Designing a minibinder for a VOC domain-containing protein

The target was a VOC domain-containing protein from Sphingomonadales, or possibly one domain of it.

Target sequence: MIGTKLAGGMVQNGHLVEDLDEAMHHFSTTLGAGPFFVLPPRRFVELFHDGEPASESMIAEVAMGQLGPVQIELIVPAAGPSTYRRFLDHGGYGLHHFGYLTDDYDAVRADAIARGLRPATEGRSQATRVCYLEDPEHPDQPVLELIENCQTIADTFAMVAGAHAGWDGTDPVRYL

Starting binder sequence: MKENKYSSEEVLEMLFRAVKLARQKPDKKNAKKLLEKARELYYELMYEGGDPDDLAEVLKEMLEYLRSD

Here is the predicted structure of the unmutated complex.
Amino acid sequence: MIGTKLAGGMVQNGHLVEDLDEAMHHFSTTLGAGPFFVLPPRRFVELFHDGEPASESMIAEVAMGQLGPVQIELIVPAAGPSTYRRFLDHGGYGLHHFGYLTDDYDAVRADAIARGLRPATEGRSQATRVCYLEDPEHPDQPVLELIENCQTIADTFAMVAGAHAGWDGTDPVRYL
Amino acid sequence: MKENKYSSEEVLEMLFRAVKLARQKPDKKNAKKLLEKARELYYELMYEGGDPDDLAEVLKEMLEYLRSD
């Protein structure tokens, strides 16, 4: 069930980076990703890590830029415990997760757990939920992020993708 | 069934445009207060079920102010 639920929903590669501006410059100039949109970090009503309450933010800085059919999300992690901090502690910066939008959040999350993935960091806002699912058998592989689809996330991703279509490379970084 | 005047996508595009213009015009000091309000409404829109039209109204005021000489 998880394989069929994930097959149509992968939208994002999430990267942990040390310096956001340097990373945006690299991805745009080397790979042609962008333009990049620097966003305020996500705010959660609840955030849990390894089943314990965590601070309401796990992100210090974040930007999103499209590369063809895939969004590149660049994340500077905040200091508190999270799946990002665990990744840094073992392997440093790099590709941390594959992000999936789903309309079947509870079913996909349950199937992932049944297949041996572990919900490591989970959060919710009033509009949506997110779960980072780690594979304890393969800690060197990217984490699975399930994102409960909602209109504002879909619209944000559409804005990022739309700006990339036909983009001429000018104004490569856009700030909030 | 309520029909909003603006989509979230349109309002986000307006927001990035307004911030860019405000950075280019630091002498327009009232833009700082409008930007603080816009940021609060952005968080409401994204995470708390806010109405994109509320943010659009603030952004229209902000853009009009920034356009004036």
């Amino acid at each position: 069930m998880i394989g069929t639920k994930l097959a149509g929903g992968m939208v994002q590669n999430g990267h942990l980076v040390e310096d956001l501006d340097e990373a945006m410059h690299h991805f745009s100039t080397t790979l042609g990703a962008g333009p990049f949109f620097v966003l305020p970090p996500r705010r959660f009503v609840e955030l849990f890590h390894d089943g314990e309450p965590a601070s309401e933010s796990m992100i210090a800085e974040v930007a999103m830029g499209q590369l063809g059919p895939v969004q590149i999300e660049l994340i500077v992690p905040a200091a508190g415990p999270s799946t990002y901090r665990r990744f840094l502690d073992h392997g440093g910066y790099g590709l941390h997760h594959f992000g999936y939008l789903t309309d079947d959040y509870d079913a996909v999350r349950a199937d992932a757990i049944a297949r041996g993935l572990r919900p490591a960091t989970e959060g919710r806002s009033q509009a949506t939920r997110v779960c980072y699912l780690e594979d304890p058998e393969h800690p060197d592989q990217p984490v699975l992020e399930l994102i409960e689809n909602c209109q504002t996330i879909a619209d944000t991703f559409a804005m990022v993708a739309g700006a990339h279509a036909g983009w001429d490379g000018t104004d490569p970084v856009r700030y909030l | 069934m309520k029909e909003n005047k603006y989509s979230s996508e349109e309002v986000l595009e307006m927001l990035f445009r307004a911030v860019k213009l405000a950075r280019q015009k630091p002498d327009k000091k009232n833009a700082k207060k409008l930007l603080e309000k816009a940021r609060e409404l952005y968080y409401e829109l994204m995470y708390e079920g806010g109405d994109p039209d509320d943010l659009a109204e603030v952004l229209k005021e902000m853009l009009e102010y920034l356009r004036s000489d």

All structures and binding outcomes here were predicted by computer rather than measured.

1. The first round made the binder edits S8Q and Y47W, and the variant was predicted to bind more weakly than the starting design. Q8 hydrogen-bonded to target T156, but lacked the serine's backbone hydrogen bond to target D155. Y47 had lain against target R42, R43 and S125, pairing backbones with Q126. W47 stayed beside R42 but otherwise met target P40 and I153, and the binder shifted. The new contacts apparently did not repay those lost, and the starting design remained the running best.

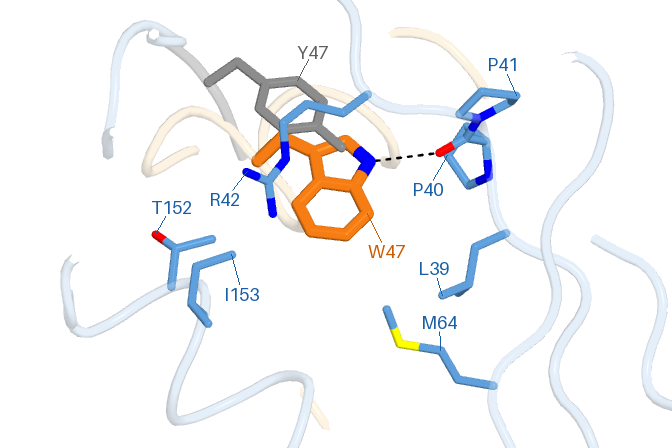
Y47W near target P40, R42 and I153, with the old side chain gray, the new one orange and target residues blue. Here and below, any dashes link polar atoms that lie close in one sampled model; the description keeps to bonds found in a majority of the models.

2. With E13D and F16Y, the binder was less likely to bind, by the model, and could not be placed reliably. E13 had rested on target M159, while F16 had sat among target F37, L39, M159, R174, Y175 and L176. A hydroxyl may be costly in that largely nonpolar site, though the shorter aspartate could also have mattered.

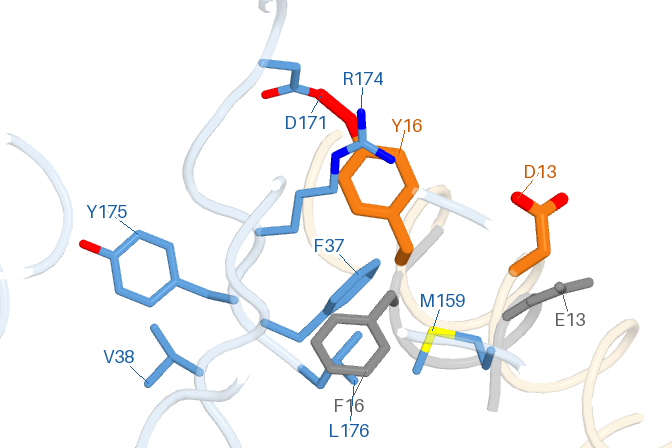
F16Y and E13D with target F37, M159, R174, Y175 and L176.

3. F16L and E48Y came out far behind in the prediction, with no dependable bound structure. Leucine kept position 16 hydrophobic but gave up the broad ring that had spanned the site between target F37 and L176. Binder E48, in a loop, had only grazed target R43 and Q126. The lost ring seemed the likelier cause, although neither edit was tested alone.

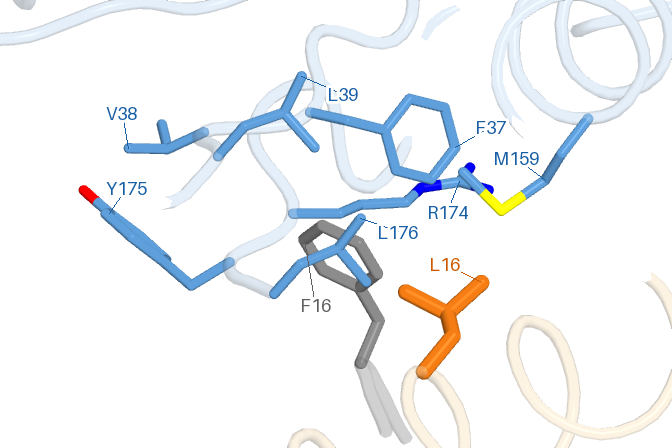
F16L among target F37, L39, M159 and L176.

4. Pairing S8Q with R39Y gave much weaker predicted binding and left the binder's position uncertain. Binder R39, on the second helix, had hydrogen-bonded to the backbone of L176, the target's last residue. Tyrosine offers neither arginine's charge nor its flexible reach. Since S8Q had allowed a bound structure in round 1, suspicion fell on R39Y, without proof.

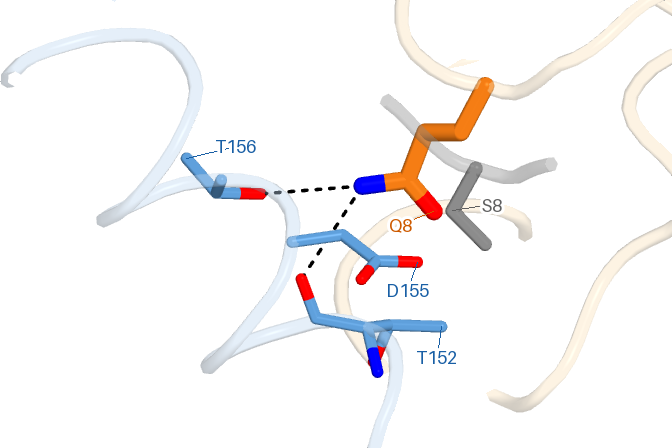
S8Q beside target T152, D155 and T156.

5. After E9L and L15M, the binder was predicted to bind more tightly. E9 had packed on target D155, A158 and M159; L9 lay against D155 and M159 and made a backbone hydrogen bond to D155. Removing a negative charge beside that aspartate plausibly helped. M15 touched target L176, as the leucine had. Elsewhere, binder V19 reached target Y175, and binder Y43 hydrogen-bonded to the backbone of target P41. Both edits passed into the new running best.

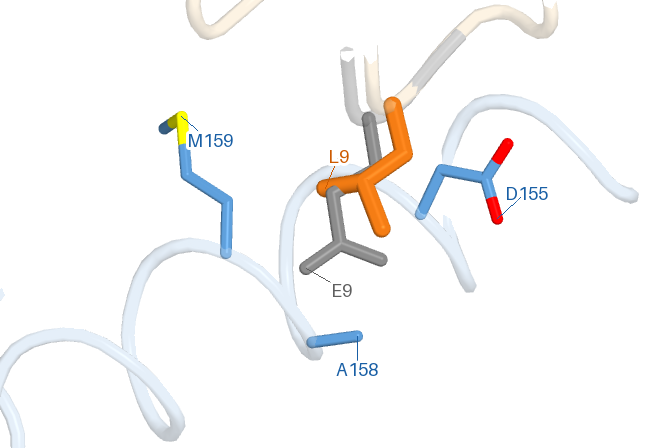
E9L next to target D155, A158 and M159.

6. L9W and F16W put the variant behind the running best in the prediction. W9 touched target A158 and M159 but no longer D155. W16 retained target F37 and R174 and reached D171, but lost L39, M159, Y175 and L176. Binder Y43 also parted from target P40 and P41. The larger rings probably fitted this surface less closely, and both were discarded.

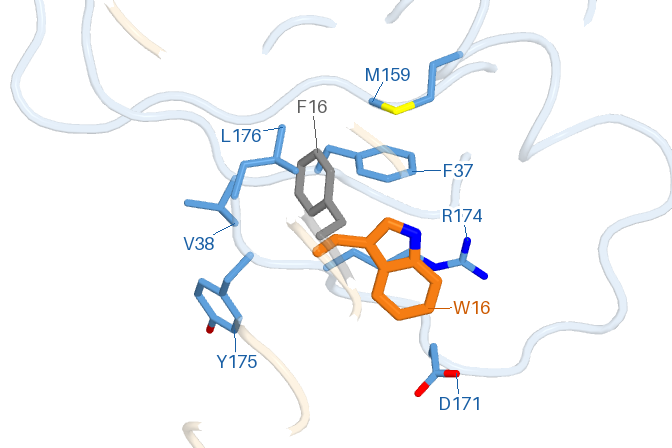
F16W with target F37, M159, D171, R174 and L176.

7. The model judged a variant carrying Y43I and M46K far less likely to bind and found no convincing placement for it. Binder Y43 had packed on target P40 and R43 and hydrogen-bonded to the P41 backbone, a combination beyond isoleucine's side chain. M46 had lain against target T152, where lysine may have brought a charge into a partly buried spot.

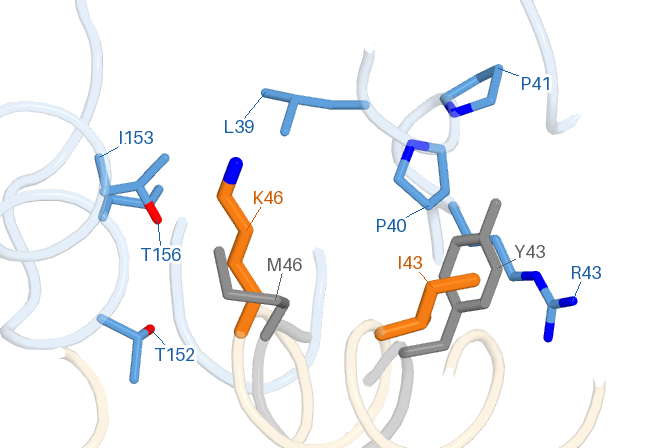
M46K and Y43I near target P40, P41, R43 and T152.

8. V19D and K20Y were predicted to weaken binding greatly, and the complex could not be modelled reliably. V19 had made a nonpolar contact with target Y175 and L176, while K20 had formed a salt bridge with target D171. Together the edits charged the first position and neutralized the second, presumably undermining both interactions.

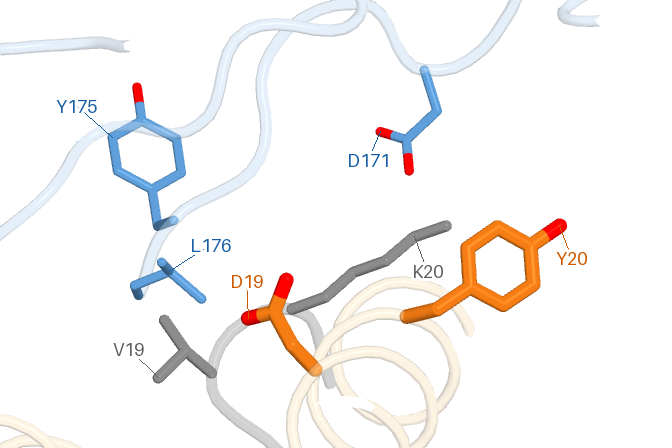
V19D and K20Y facing target D171, Y175 and L176.

9. L12I and M46V came out far ahead in the prediction. I12 kept the leucine's contact with target T156 and added M159. V46, like the methionine, packed on target T152 and made a backbone hydrogen bond to it. Binder S8, Y42 and Y43 gained packing on target T152, L39 and P41, respectively. The compact valine may have let the helices settle closer, though its effect was not isolated. This variant became the running best.

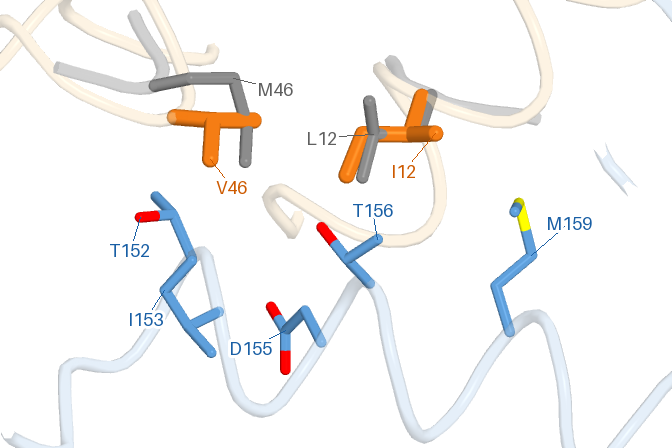
M46V and L12I against target T152, T156 and M159.

10. With E13L and Y47E, predicted binding was much weaker, and no trustworthy arrangement emerged. By this stage Y47 packed on target R42, S125, T128 and I153, with backbone hydrogen bonds to Q126 and A127. Glutamate might have complemented the arginine, but could hardly replace the ring's surface. Any cost of substituting leucine for E13, beside target M159, could not be separated out.

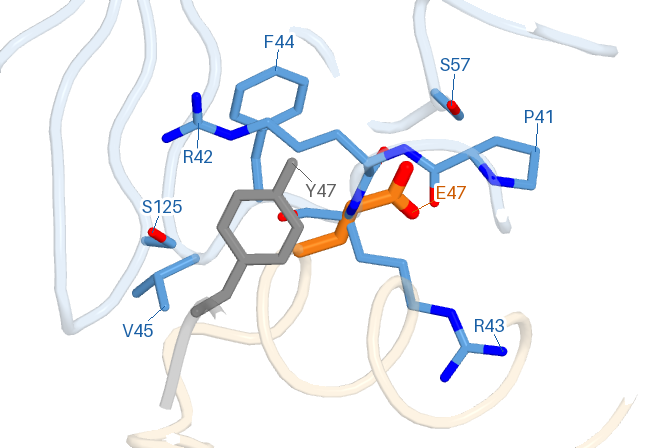
Y47E, laid onto the earlier design's pose, near target R42, R43 and S125.

11. L9M and V19L made the binder far less likely to bind, by the model, which could not position it with confidence. L9 had touched target D155, A158 and M159, and V19 had touched target Y175 and L176. Both edits preserved hydrophobic character, so shape may have mattered, but the earlier contacts did not explain so large a loss.

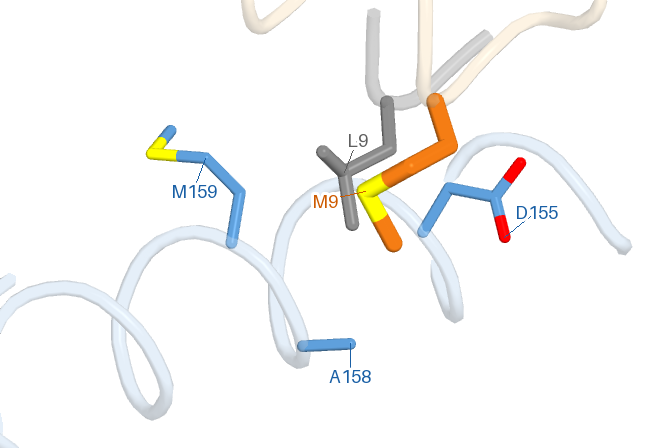
L9M beside target D155, A158 and M159.

12. The variant with K20N and R23L fell far behind in the prediction and had no clear binding mode. Asparagine could not reproduce the salt bridge from K20 to target D171, and leucine replaced an arginine that had rested on target Y175. Losing positive charge near the target's acidic D171 was a plausible cause.

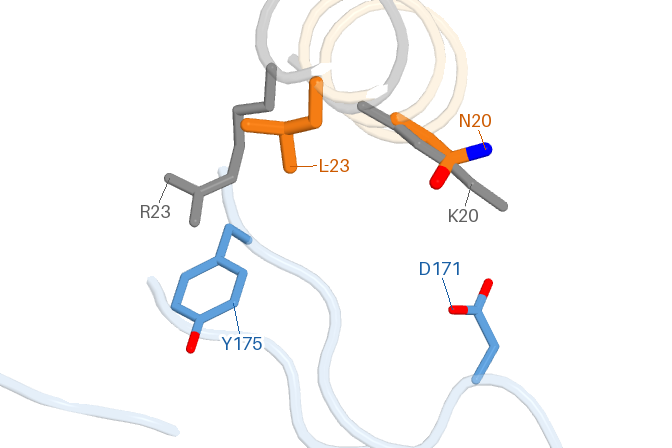
R23L and K20N with target D171 and Y175.

13. I12L and L55A were predicted to tighten binding. The restored L12 touched target T156 but not M159, and packing between binder L9 and target M159, and between binder V46 and target T152, also lapsed. Position 55, on the third helix, made no lasting target contact before or after. The contacts thus left the gain unexplained, though alanine might have altered the binder's own packing. Both edits were carried forward.

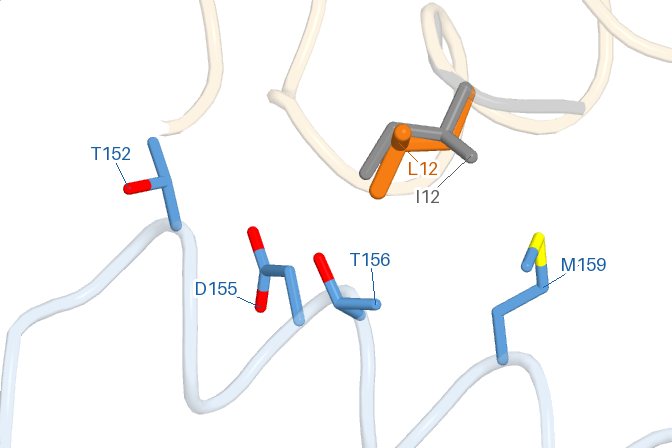
I12L near target T152, T156 and M159.

14. For V19I and E48Q, the model predicted much weaker binding. I19 kept target L176 but lost Y175, despite being only slightly larger than valine. Binder E48 had by now formed a salt bridge with target R43, whereas neutral Q48 merely brushed target Q126. Either loss could have driven the result.

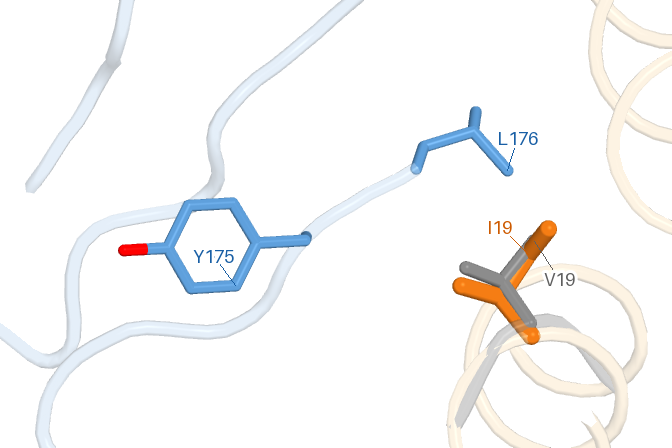
V19I beside target Y175 and L176.

15. E40Q and Y47H came out behind in the prediction. Binder E40 had also formed a salt bridge with target R43; Q40 scarcely met it, and the bridge from binder E48 disappeared too. H47 retained target R42 and the backbone bonds to Q126 and A127, but lost S125, T128 and I153. Both the missing charge and the smaller ring probably contributed, and the running best stood.

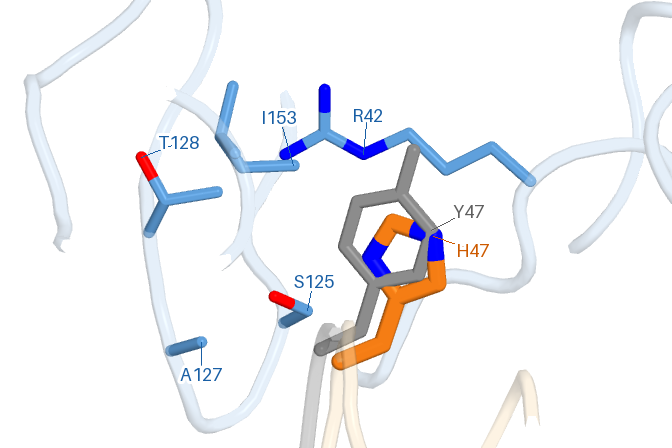
Y47H among target R42, S125, A127, T128 and I153.

The best design overall came from round 13. It carried E9L, L15M, M46V and L55A, had a confidently modelled interface, and was predicted to bind far more tightly than the starting design.

Final binder sequence: MKENKYSSLEVLEMMFRAVKLARQKPDKKNAKKLLEKARELYYELVYEGGDPDDAAEVLKEMLEYLRSD

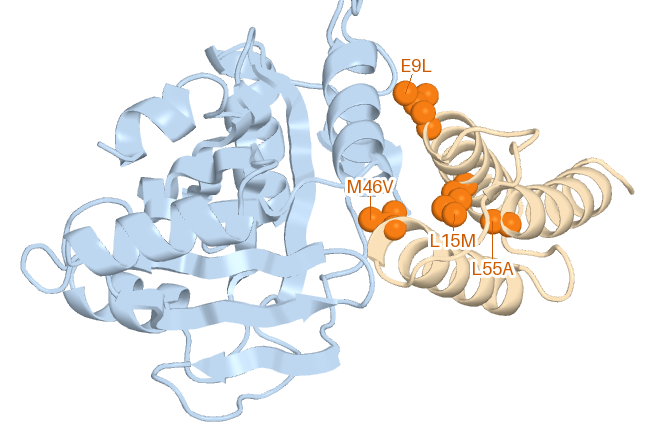
The final complex, with the target pale blue, the binder pale orange and side chains that differ from the start shown as orange spheres.

Because edits came in pairs, the preferences at single positions are inferences. On the binder's first helix, the predictions favor phenylalanine at 16, in the site around target F37, L39, M159 and the chain's end, and valine at 19 against target Y175 and L176. They favor a small serine at 8 and leucine at 9 beside target D155, leucine or isoleucine at 12 on target T156, and a nonpolar residue at 15 on target L176. Positive K20 and R23 suit target D171 and Y175.

On the second helix and the following loop, the predictions favor binder R39 reaching the target L176 backbone, tyrosines at 42 and 43 over the target loop around P40, a compact valine at 46 near target T152, and tyrosine at 47 between target R42 and the segment from S125 to T128. Glutamates at binder 40 and 48 complement target R43. The changes to avoid, by these predictions, are removing the salt bridges, putting charges into nonpolar contacts, and resizing binder F16, V19 or Y47, even with chemically similar residues.